The binder covered a largely helical surface of the ribonuclease VapC from Sphingomonadales, where nonpolar side chains lay among charged ones and beside a short loop. The structures and binding outcomes described here were all predicted by computer, and none was measured.

Target sequence: MTEPAFLLDTNILIYLIDGTSETLRARVEDREPGELITSTLCVAEAAFGLRDDPAAQARLDMLLDIVKPAPFTLEAARQFPGVPFRRGKLDRFIAAHVLALGLVLVTNNPGDFADVPNLRIENWTI

Starting binder sequence: SRLLRQFQDGFQDKKKAWKKFEKIINSKKYNADEKKALLKKEYEAFKKLVDEKYSVPRVKRRLKEHFGKFLEYSKRVVSQ

Computed backbone of the complex, before any changes:
């Protein structure tokens, strides 16, 4: 039984369903299925971005069969005051969610999260 | 893991198969009935590819299910 260790952000989900990063592919292949999750916030962002692309939507649905979305909980909400505020930024809520879960955030934009204390970050596209 | 590798391979094979569907849908050479026949032929070829290439039962099932929905969607589009 494998416990979650990594939360994949929105762009990582998109890269996986598009197959545009060989480095990411290799890193994911090295993992076990239960180690990888995402946030329902990341799913919402991906679903919005793919709203006019039914083929990509179907690939996302297939990915979510393996990379299970965790709900954004009250516990995640309680972490939000510790995340530096940036107006209109969904990544602030994603950071709070990762902190509440105690996981490693996987992102291709670590700079967007560099201001969040105690957040463990890895970039699997390099 | 083999499961994660086959899921990722599946995304690529679905993209390739969808590009073939788009060519058929957008073709000016065929009427609606001809397009439906060509789409069905490509779907059967895709299923054969899945059965030959993939070993993880969950991956095989999801690929066939999702691409079956593409076939039904595409048949509706070409019928308009």
């Amino acid at each position: 039984m494998t416990e979650p260790a990594f939360l994949l952000d929105t762009n990582i989900l998109i890269y996986l369903i598009d197959g545009t990063s060989e480095t990411l592919r290799a890193r994911v292949e090295d993992r076990e299925p239960g180690e990888l999750i995402t946030s329902t916030l990341c799913v919402a962002e991906a679903a919005f971005g793919l709203r006019d692309d039914p083929a990509a939507q179907a690939r996302l649905d297939m990915l979510l069969d393996i990379v299970k979305p965790a709900p954004f909980t009250l516990e995640a909400a309680r972490q939000f005051p510790g995340v530096p505020f940036r107006r209109g930024k969904l990544d602030r809520f994603i950071a709070a969610h990762v902190l509440a879960l105690g996981l490693v955030l996987v992102t291709n934009n670590p700079g967007d999260f560099a201001d969040v204390p105690n957040l463990r970050i890895e970039n699997w596209t390099i | 893991s083999r499961l994660l590798r086959q899921f990722q391979d599946g995304f690529q094979d679905k993209k390739k198969a969808w590009k073939k569907f788009e060519k058929i849908i957008n073709s000016k050479k065929y009427n609606a009935d001809e397009k439906k026949a060509l789409l069905k032929k490509e779907y059967e070829a895709f299923k054969k590819l899945v059965d030959e290439k993939y070993s993880v039962p969950r991956v095989k099932r999801r690929l066939k299910e999702h691409f079956g929905k593409f076939l039904e969607y595409s048949k509706r589009v070409v019928s308009q």

This 80-residue minibinder met the target through its N-terminus and its first and third helices. Each candidate was made from the best design so far, the incumbent, and compared with it.

The first candidate had methionine in place of Arg5, a first-helix residue that lay against target Glu29. Predicted affinity was greatly reduced. No reliable binding pose emerged, although the loss of a positive charge beside the glutamate may have mattered.

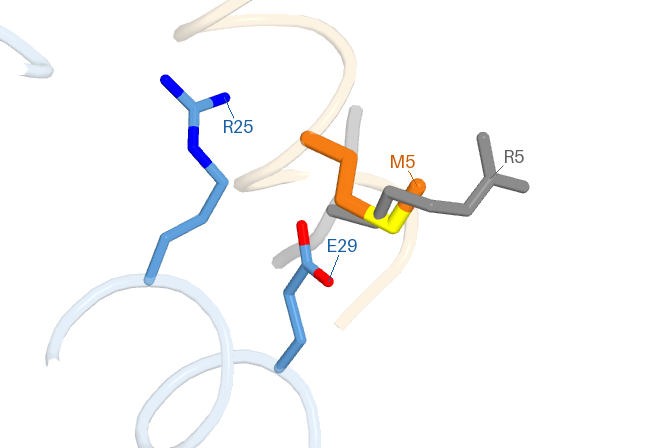
Methionine (orange) in place of binder Arg5 (gray), with target Arg25 and Glu29 (blue). Each close-up shows one of several predicted models, with close polar atoms joined by dashes; a bond that most other predictions lack is treated as absent in the text.

Glutamate in place of Arg5, beside target Glu29, was paired with leucine in place of third-helix Phe70, which covered target Pro54, Ala55 and Ala58. This was likely a far poorer binder than the incumbent. Its placement was uncertain; repulsion between the glutamates was plausible, but neither mutation could be blamed alone.

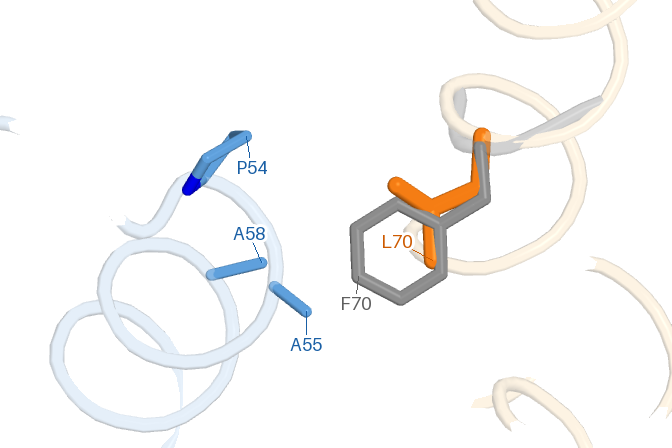
Leucine in place of binder Phe70, overlaid on the incumbent's pose, with target Pro54, Ala55 and Ala58.

Tyrosine in place of Phe11 altered a first-helix ring nestled among target Leu16, Ile17, Arg59, Met62 and Leu63. The mutation was predicted to be highly detrimental to binding. No dependable contacts could be assigned, but this mostly nonpolar site may have lacked room for the added hydroxyl.

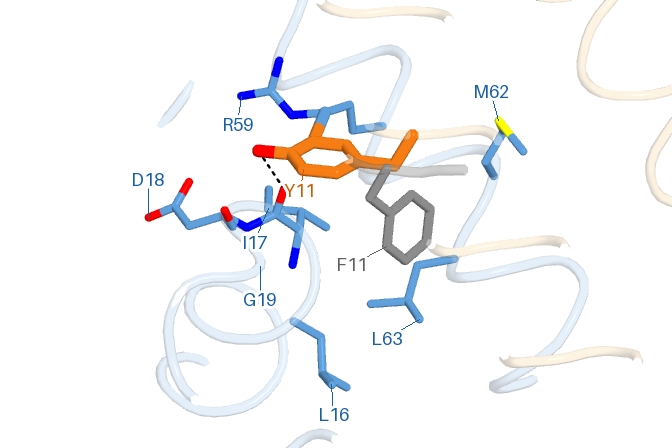
Tyrosine in place of binder Phe11, with target Leu16, Ile17, Arg59, Met62 and Leu63.

Isoleucine in place of Gln12 removed a first-helix amide that hydrogen-bonded to the backbone of target Asp18. Computed binding was sharply down. The complex was poorly defined, perhaps because a hydrocarbon side chain could not supply that bond.

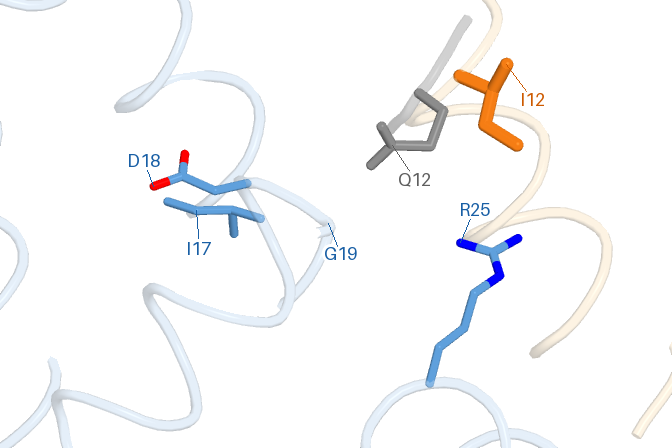
Isoleucine in place of binder Gln12, with target Ile17, Asp18, Gly19 and Arg25.

Another candidate had tyrosine in place of Ser1, the terminal residue that hydrogen-bonded to the backbone of target Glu29 and Arg31 and touched Glu32. Modelled affinity was much reduced. The binder could not be placed with confidence, possibly because serine's short hydroxyl had helped secure it to the target loop.

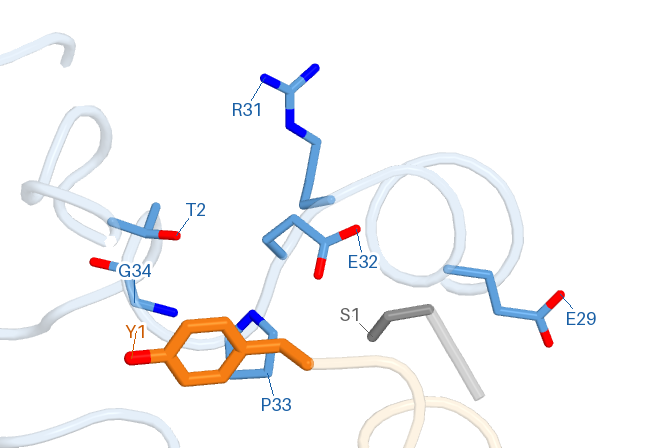
Tyrosine in place of binder Ser1, overlaid on the incumbent's pose, with target Glu29, Arg31 and Glu32.

Aspartate in place of first-helix Leu3, which touched target Pro33 and Ile66, came with histidine in place of Phe70, over target Pro54, Ala55 and Ala58. The candidate was expected to bind far more weakly than the incumbent. Its pose was unresolved. Both mutations put polar groups at nonpolar contacts, and either could have been costly.

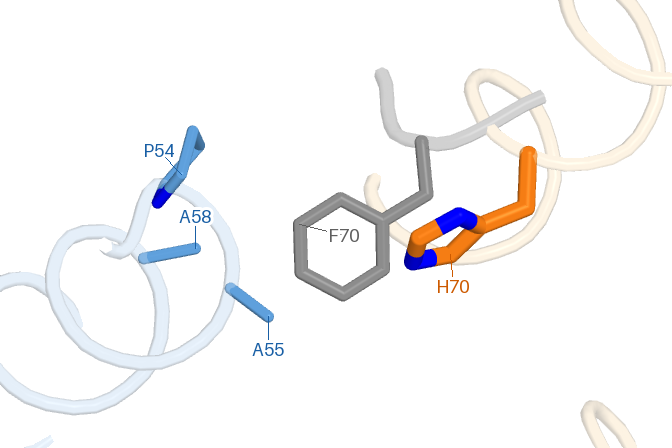
Histidine in place of binder Phe70, with target Pro54, Ala55 and Ala58.

Tryptophan in place of Phe11, at the site around target Ile17 and Leu63, was combined with threonine in place of third-helix Arg62, which rested on target Met62 and Asp65. The pair was predicted to be very harmful to binding. No trustworthy complex resulted. The larger ring may have crowded its site, though its effect was not isolated.

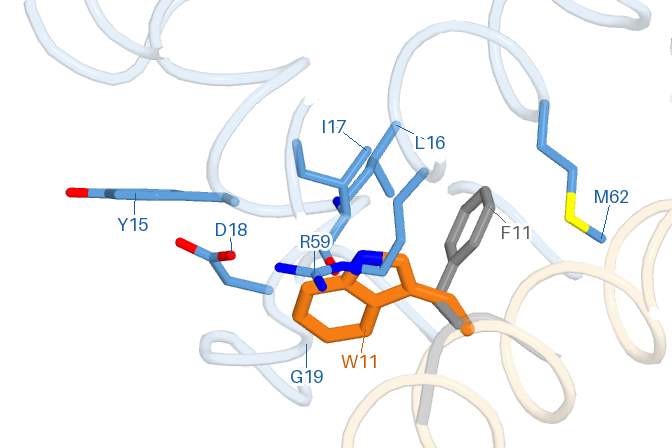
Tryptophan in place of binder Phe11, overlaid on the incumbent's pose, with target Leu16, Ile17, Arg59 and Met62.

Phenylalanine in place of Ser1 again changed the residue bonded to target Glu29 and Arg31. Predicted binding was steeply down. As with tyrosine, the pose was uncertain, suggesting that a bulky ring suited this terminus poorly. The starting design remained the incumbent.

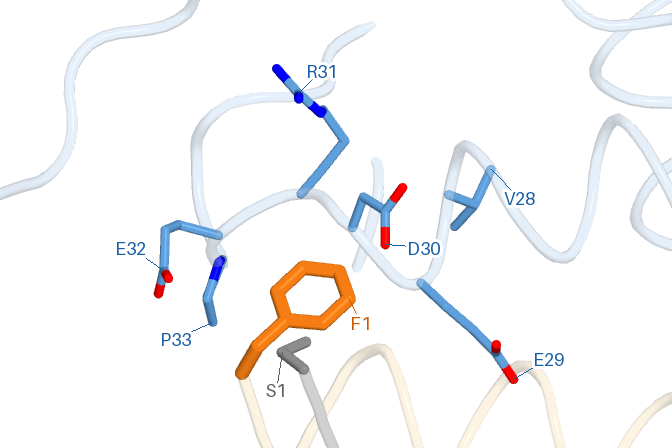
Phenylalanine in place of binder Ser1, with target Glu29, Arg31, Glu32 and Pro33.

The next candidate had leucine in place of Arg62, the binder residue against target Met62 and Asp65. Predicted affinity was greatly improved, and the mutation was carried forward. Leucine lay against target Asp65 and Ile66, where a compact hydrocarbon probably complemented the isoleucine better than arginine had. Elsewhere, binder Arg5 gained a salt bridge to target Glu29, while binder Phe7 and Lys14 reached target Leu63 and Met62, respectively. Binder Phe11 lost touch with target Leu16, and binder His66 lost its hydrogen bond to target Ala58.

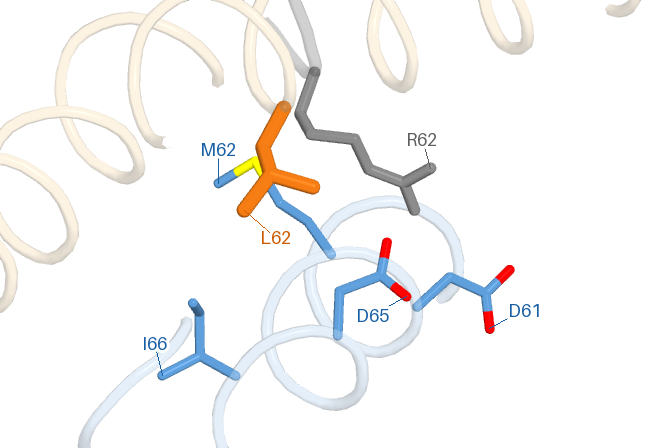
Leucine in place of binder Arg62, with target Asp61, Met62, Asp65 and Ile66.

Histidine in place of first-helix Lys14, which touched target Met62 and bonded to the backbone of Ala58, accompanied leucine in place of Phe70, over target Pro54, Ala55 and Ala58. This was likely a better binder than the incumbent, and both mutations were kept. Histidine met target Arg59 and Met62, while leucine retained the phenylalanine's partners. Among other shifts, binder Phe11 regained target Leu16 and binder Arg58 formed a salt bridge with target Asp65, whereas the bridge from binder Arg5 disappeared. The helices may have settled more favorably, but neither mutation could be credited alone. Leucine at position 70 had now appeared in both a loss and a gain, so its context evidently mattered.

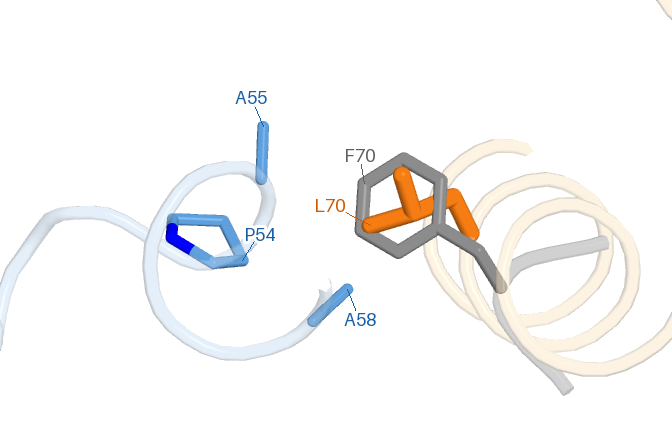
Leucine in place of binder Phe70, with target Pro54, Ala55 and Ala58.

Glutamate in place of Gln6 changed a first-helix residue with no persistent target contact. The mutation was predicted to be neutral for binding and was not kept. Glutamate also found no partner, which probably explained why the added charge mattered little.

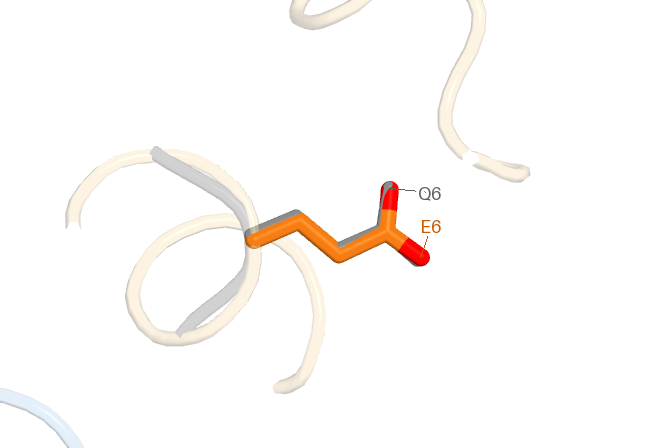
Glutamate in place of binder Gln6, with no target residue near enough to show.

Methionine in place of Leu3 lengthened the side chain touching target Pro33 and Ile66. Computed binding was flat, and the incumbent stood. Methionine kept only the proline contact, suggesting some latitude in the shape of a nonpolar residue here.

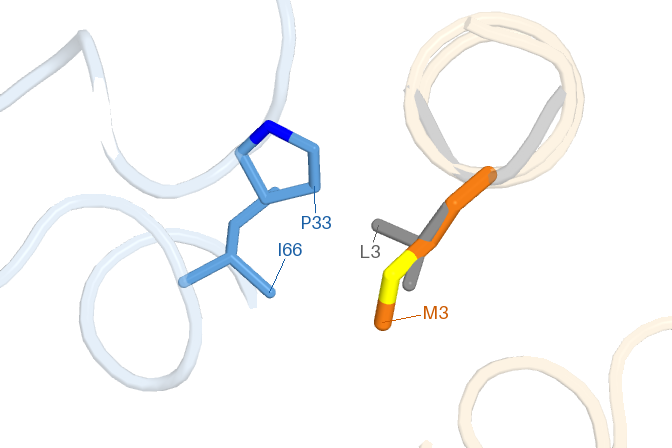
Methionine in place of binder Leu3, with target Pro33 and Ile66.

Lysine was tried in place of third-helix Arg58, which made a salt bridge and a backbone hydrogen bond to target Asp65, touched Ile66 and lay near the like-charged Lys68. Predicted affinity was essentially unchanged, so arginine stayed. Lysine lost the hydrogen bond and the close approach to target Lys68 but preserved the bridge and packing, which apparently sufficed.

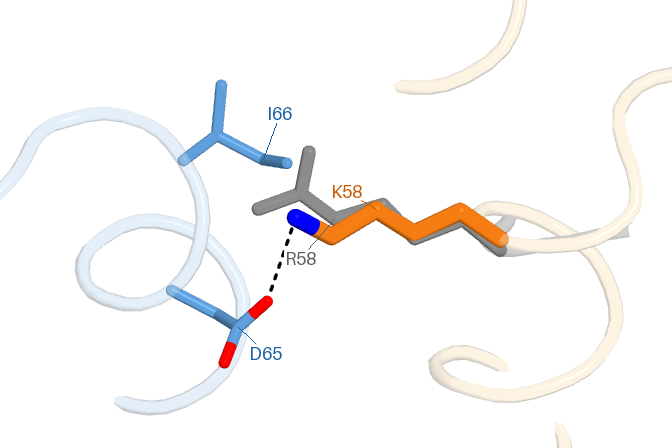
Lysine in place of binder Arg58, with target Asp65 and Ile66.

Tryptophan in place of Asp9 replaced a first-helix residue salt-bridged to target Arg25. The candidate was likely on par with the incumbent and was set aside. Tryptophan made no lasting contact, implying that the bridge had contributed little in this background.

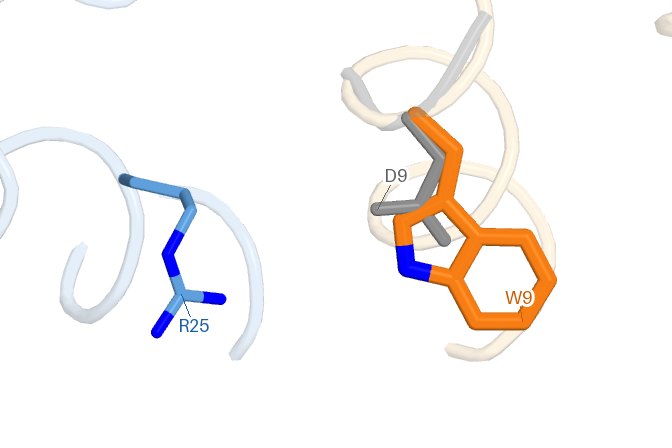
Tryptophan in place of binder Asp9, with target Arg25.

Tryptophan in place of first-helix Gln8, which bonded to the backbone of target Arg25 and touched Val28, came with lysine in place of third-helix His66, against target Asp61 and Met62. The combination was predicted to be detrimental to binding and was dropped. Lysine kept the histidine's partners. Tryptophan additionally reached target Leu16, Glu29 and Leu63, but the hydrogen bond was lost, as was that from binder Gln12 to target Asp18. Broader packing may not have repaid those bonds, although the lysine could also have contributed.

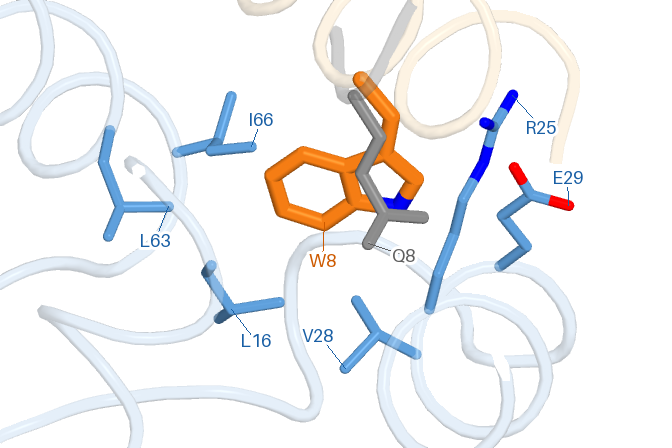
Tryptophan in place of binder Gln8, with target Leu16, Arg25, Val28, Glu29 and Leu63.

Leucine in place of Phe7 shrank a first-helix side chain lying on target Met62, Leu63 and Ile66. Predicted binding was up, and this candidate became the incumbent. Leucine retained target Leu63 and Ile66 but not Met62, while binder Leu62 regained contact with target Ile66. Removing the ring may have let the two binder leucines fit together around that isoleucine.

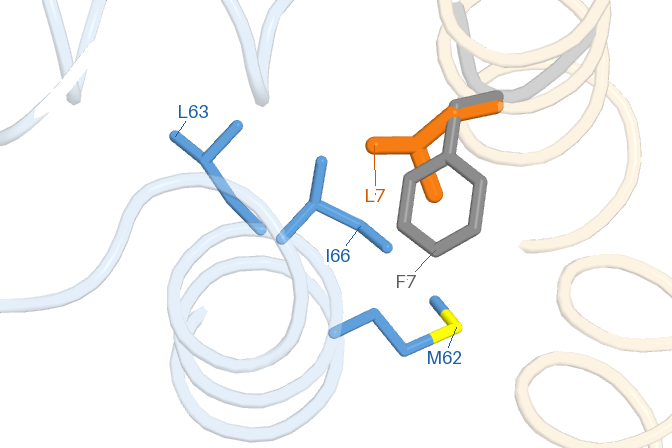
Leucine in place of binder Phe7, with target Met62, Leu63 and Ile66.

Glutamate in place of Phe11 put an acid where the ring had touched target Leu16, Ile17, Arg59, Met62 and Leu63. Modelled affinity was about the same, and phenylalanine was retained. Glutamate touched target Ile17 and Arg59 and bonded to the backbone of target Leu63, while binder Gln12 gained a bond to the backbone of target Ile17. These polar contacts may have offset the lost packing. The larger aromatics had been tested in the starting design, so either size or background could have explained the contrast.

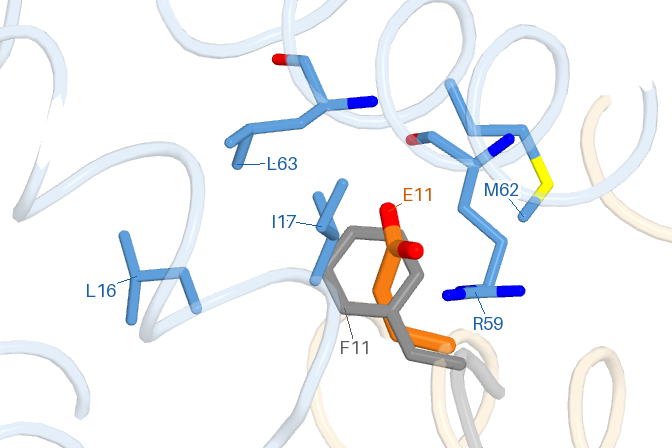
Glutamate in place of binder Phe11, with target Leu16, Ile17, Arg59, Met62 and Leu63.

Leucine in place of Lys15 changed a first-helix residue that bonded to the backbone of target Asp18 and leaned on Arg59. The candidate was expected to bind about as well as the incumbent and was not adopted. Leucine kept only the arginine contact, so the hydrogen bond appeared dispensable.

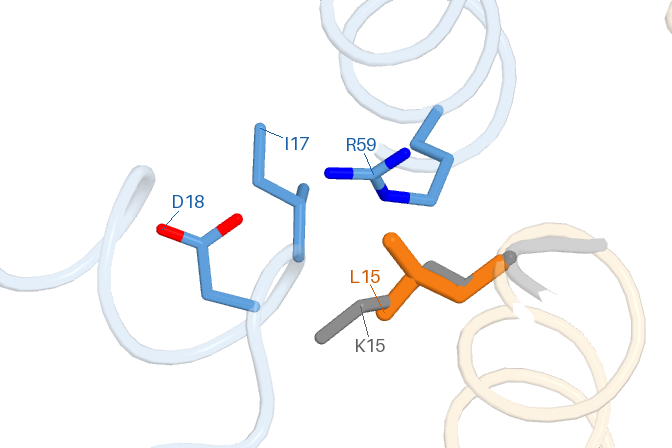
Leucine in place of binder Lys15, with target Ile17, Asp18 and Arg59.

Methionine in place of His66, against target Asp61 and Met62, was paired with leucine in place of third-helix Tyr73, against target Pro54. Together they were predicted to be neutral for binding, and neither was kept. Both preserved their predecessors' contacts, suggesting that these did not require rings.

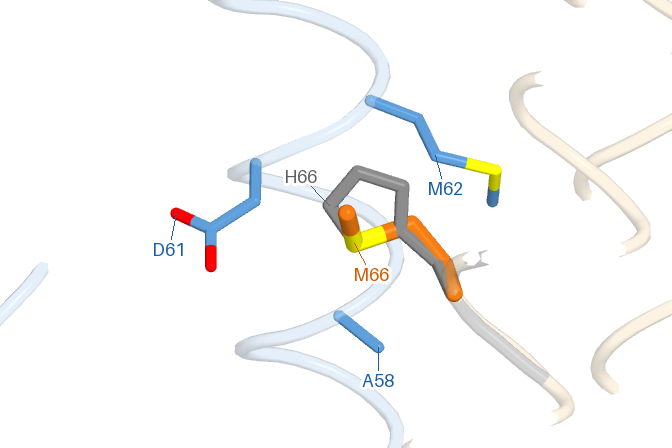
Methionine in place of binder His66, with target Ala58, Asp61 and Met62.

The best design overall had leucine in place of Phe7, Arg62 and Phe70, and histidine in place of Lys14. It was predicted to bind far better than the start, with a confidently modelled interface.

Final binder sequence: SRLLRQLQDGFQDHKKAWKKFEKIINSKKYNADEKKALLKKEYEAFKKLVDEKYSVPRVKRLLKEHFGKLLEYSKRVVSQ

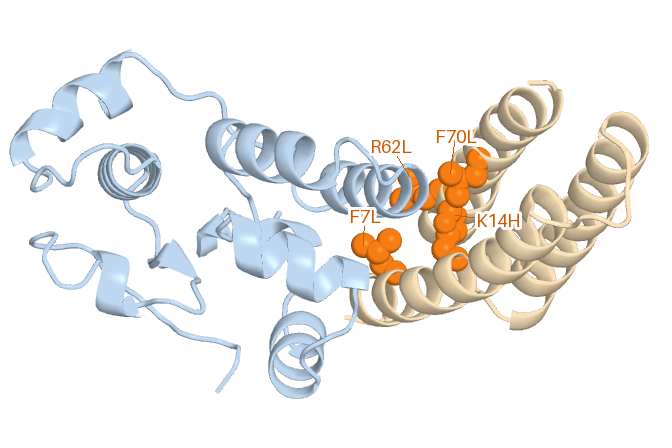
The final complex, with the target pale blue, the binder pale orange and side chains that differ from the start as orange spheres.

The predictions favored a binder that covered target Met62, Leu63 and Ile66 with moderately sized nonpolar side chains. Leucines at binder positions 62 and 7 had the clearest support, while His14 and Leu70 were supported only as a pair. Binder Leu3, Leu4 and Phe11 extended the packing, although position 11 also tolerated glutamate in an improved background. Around this core, the favored design kept Ser1, Gln8 and Gln12 for hydrogen bonds to the target backbone, Arg5 beside target Glu29, and a positive residue at position 58 facing target Asp65. Binder positions 6, 9 and 15 accepted the mutations tried. The changes to avoid, at least in the seemingly fragile starting design, were aromatics at position 1, rings larger than phenylalanine at 11, and loss of Arg5 or Gln12. Aspartate at 3, histidine at 70, threonine at 62, tryptophan at 8 and lysine at 66 were disfavored only in combinations, so the case against each was less certain.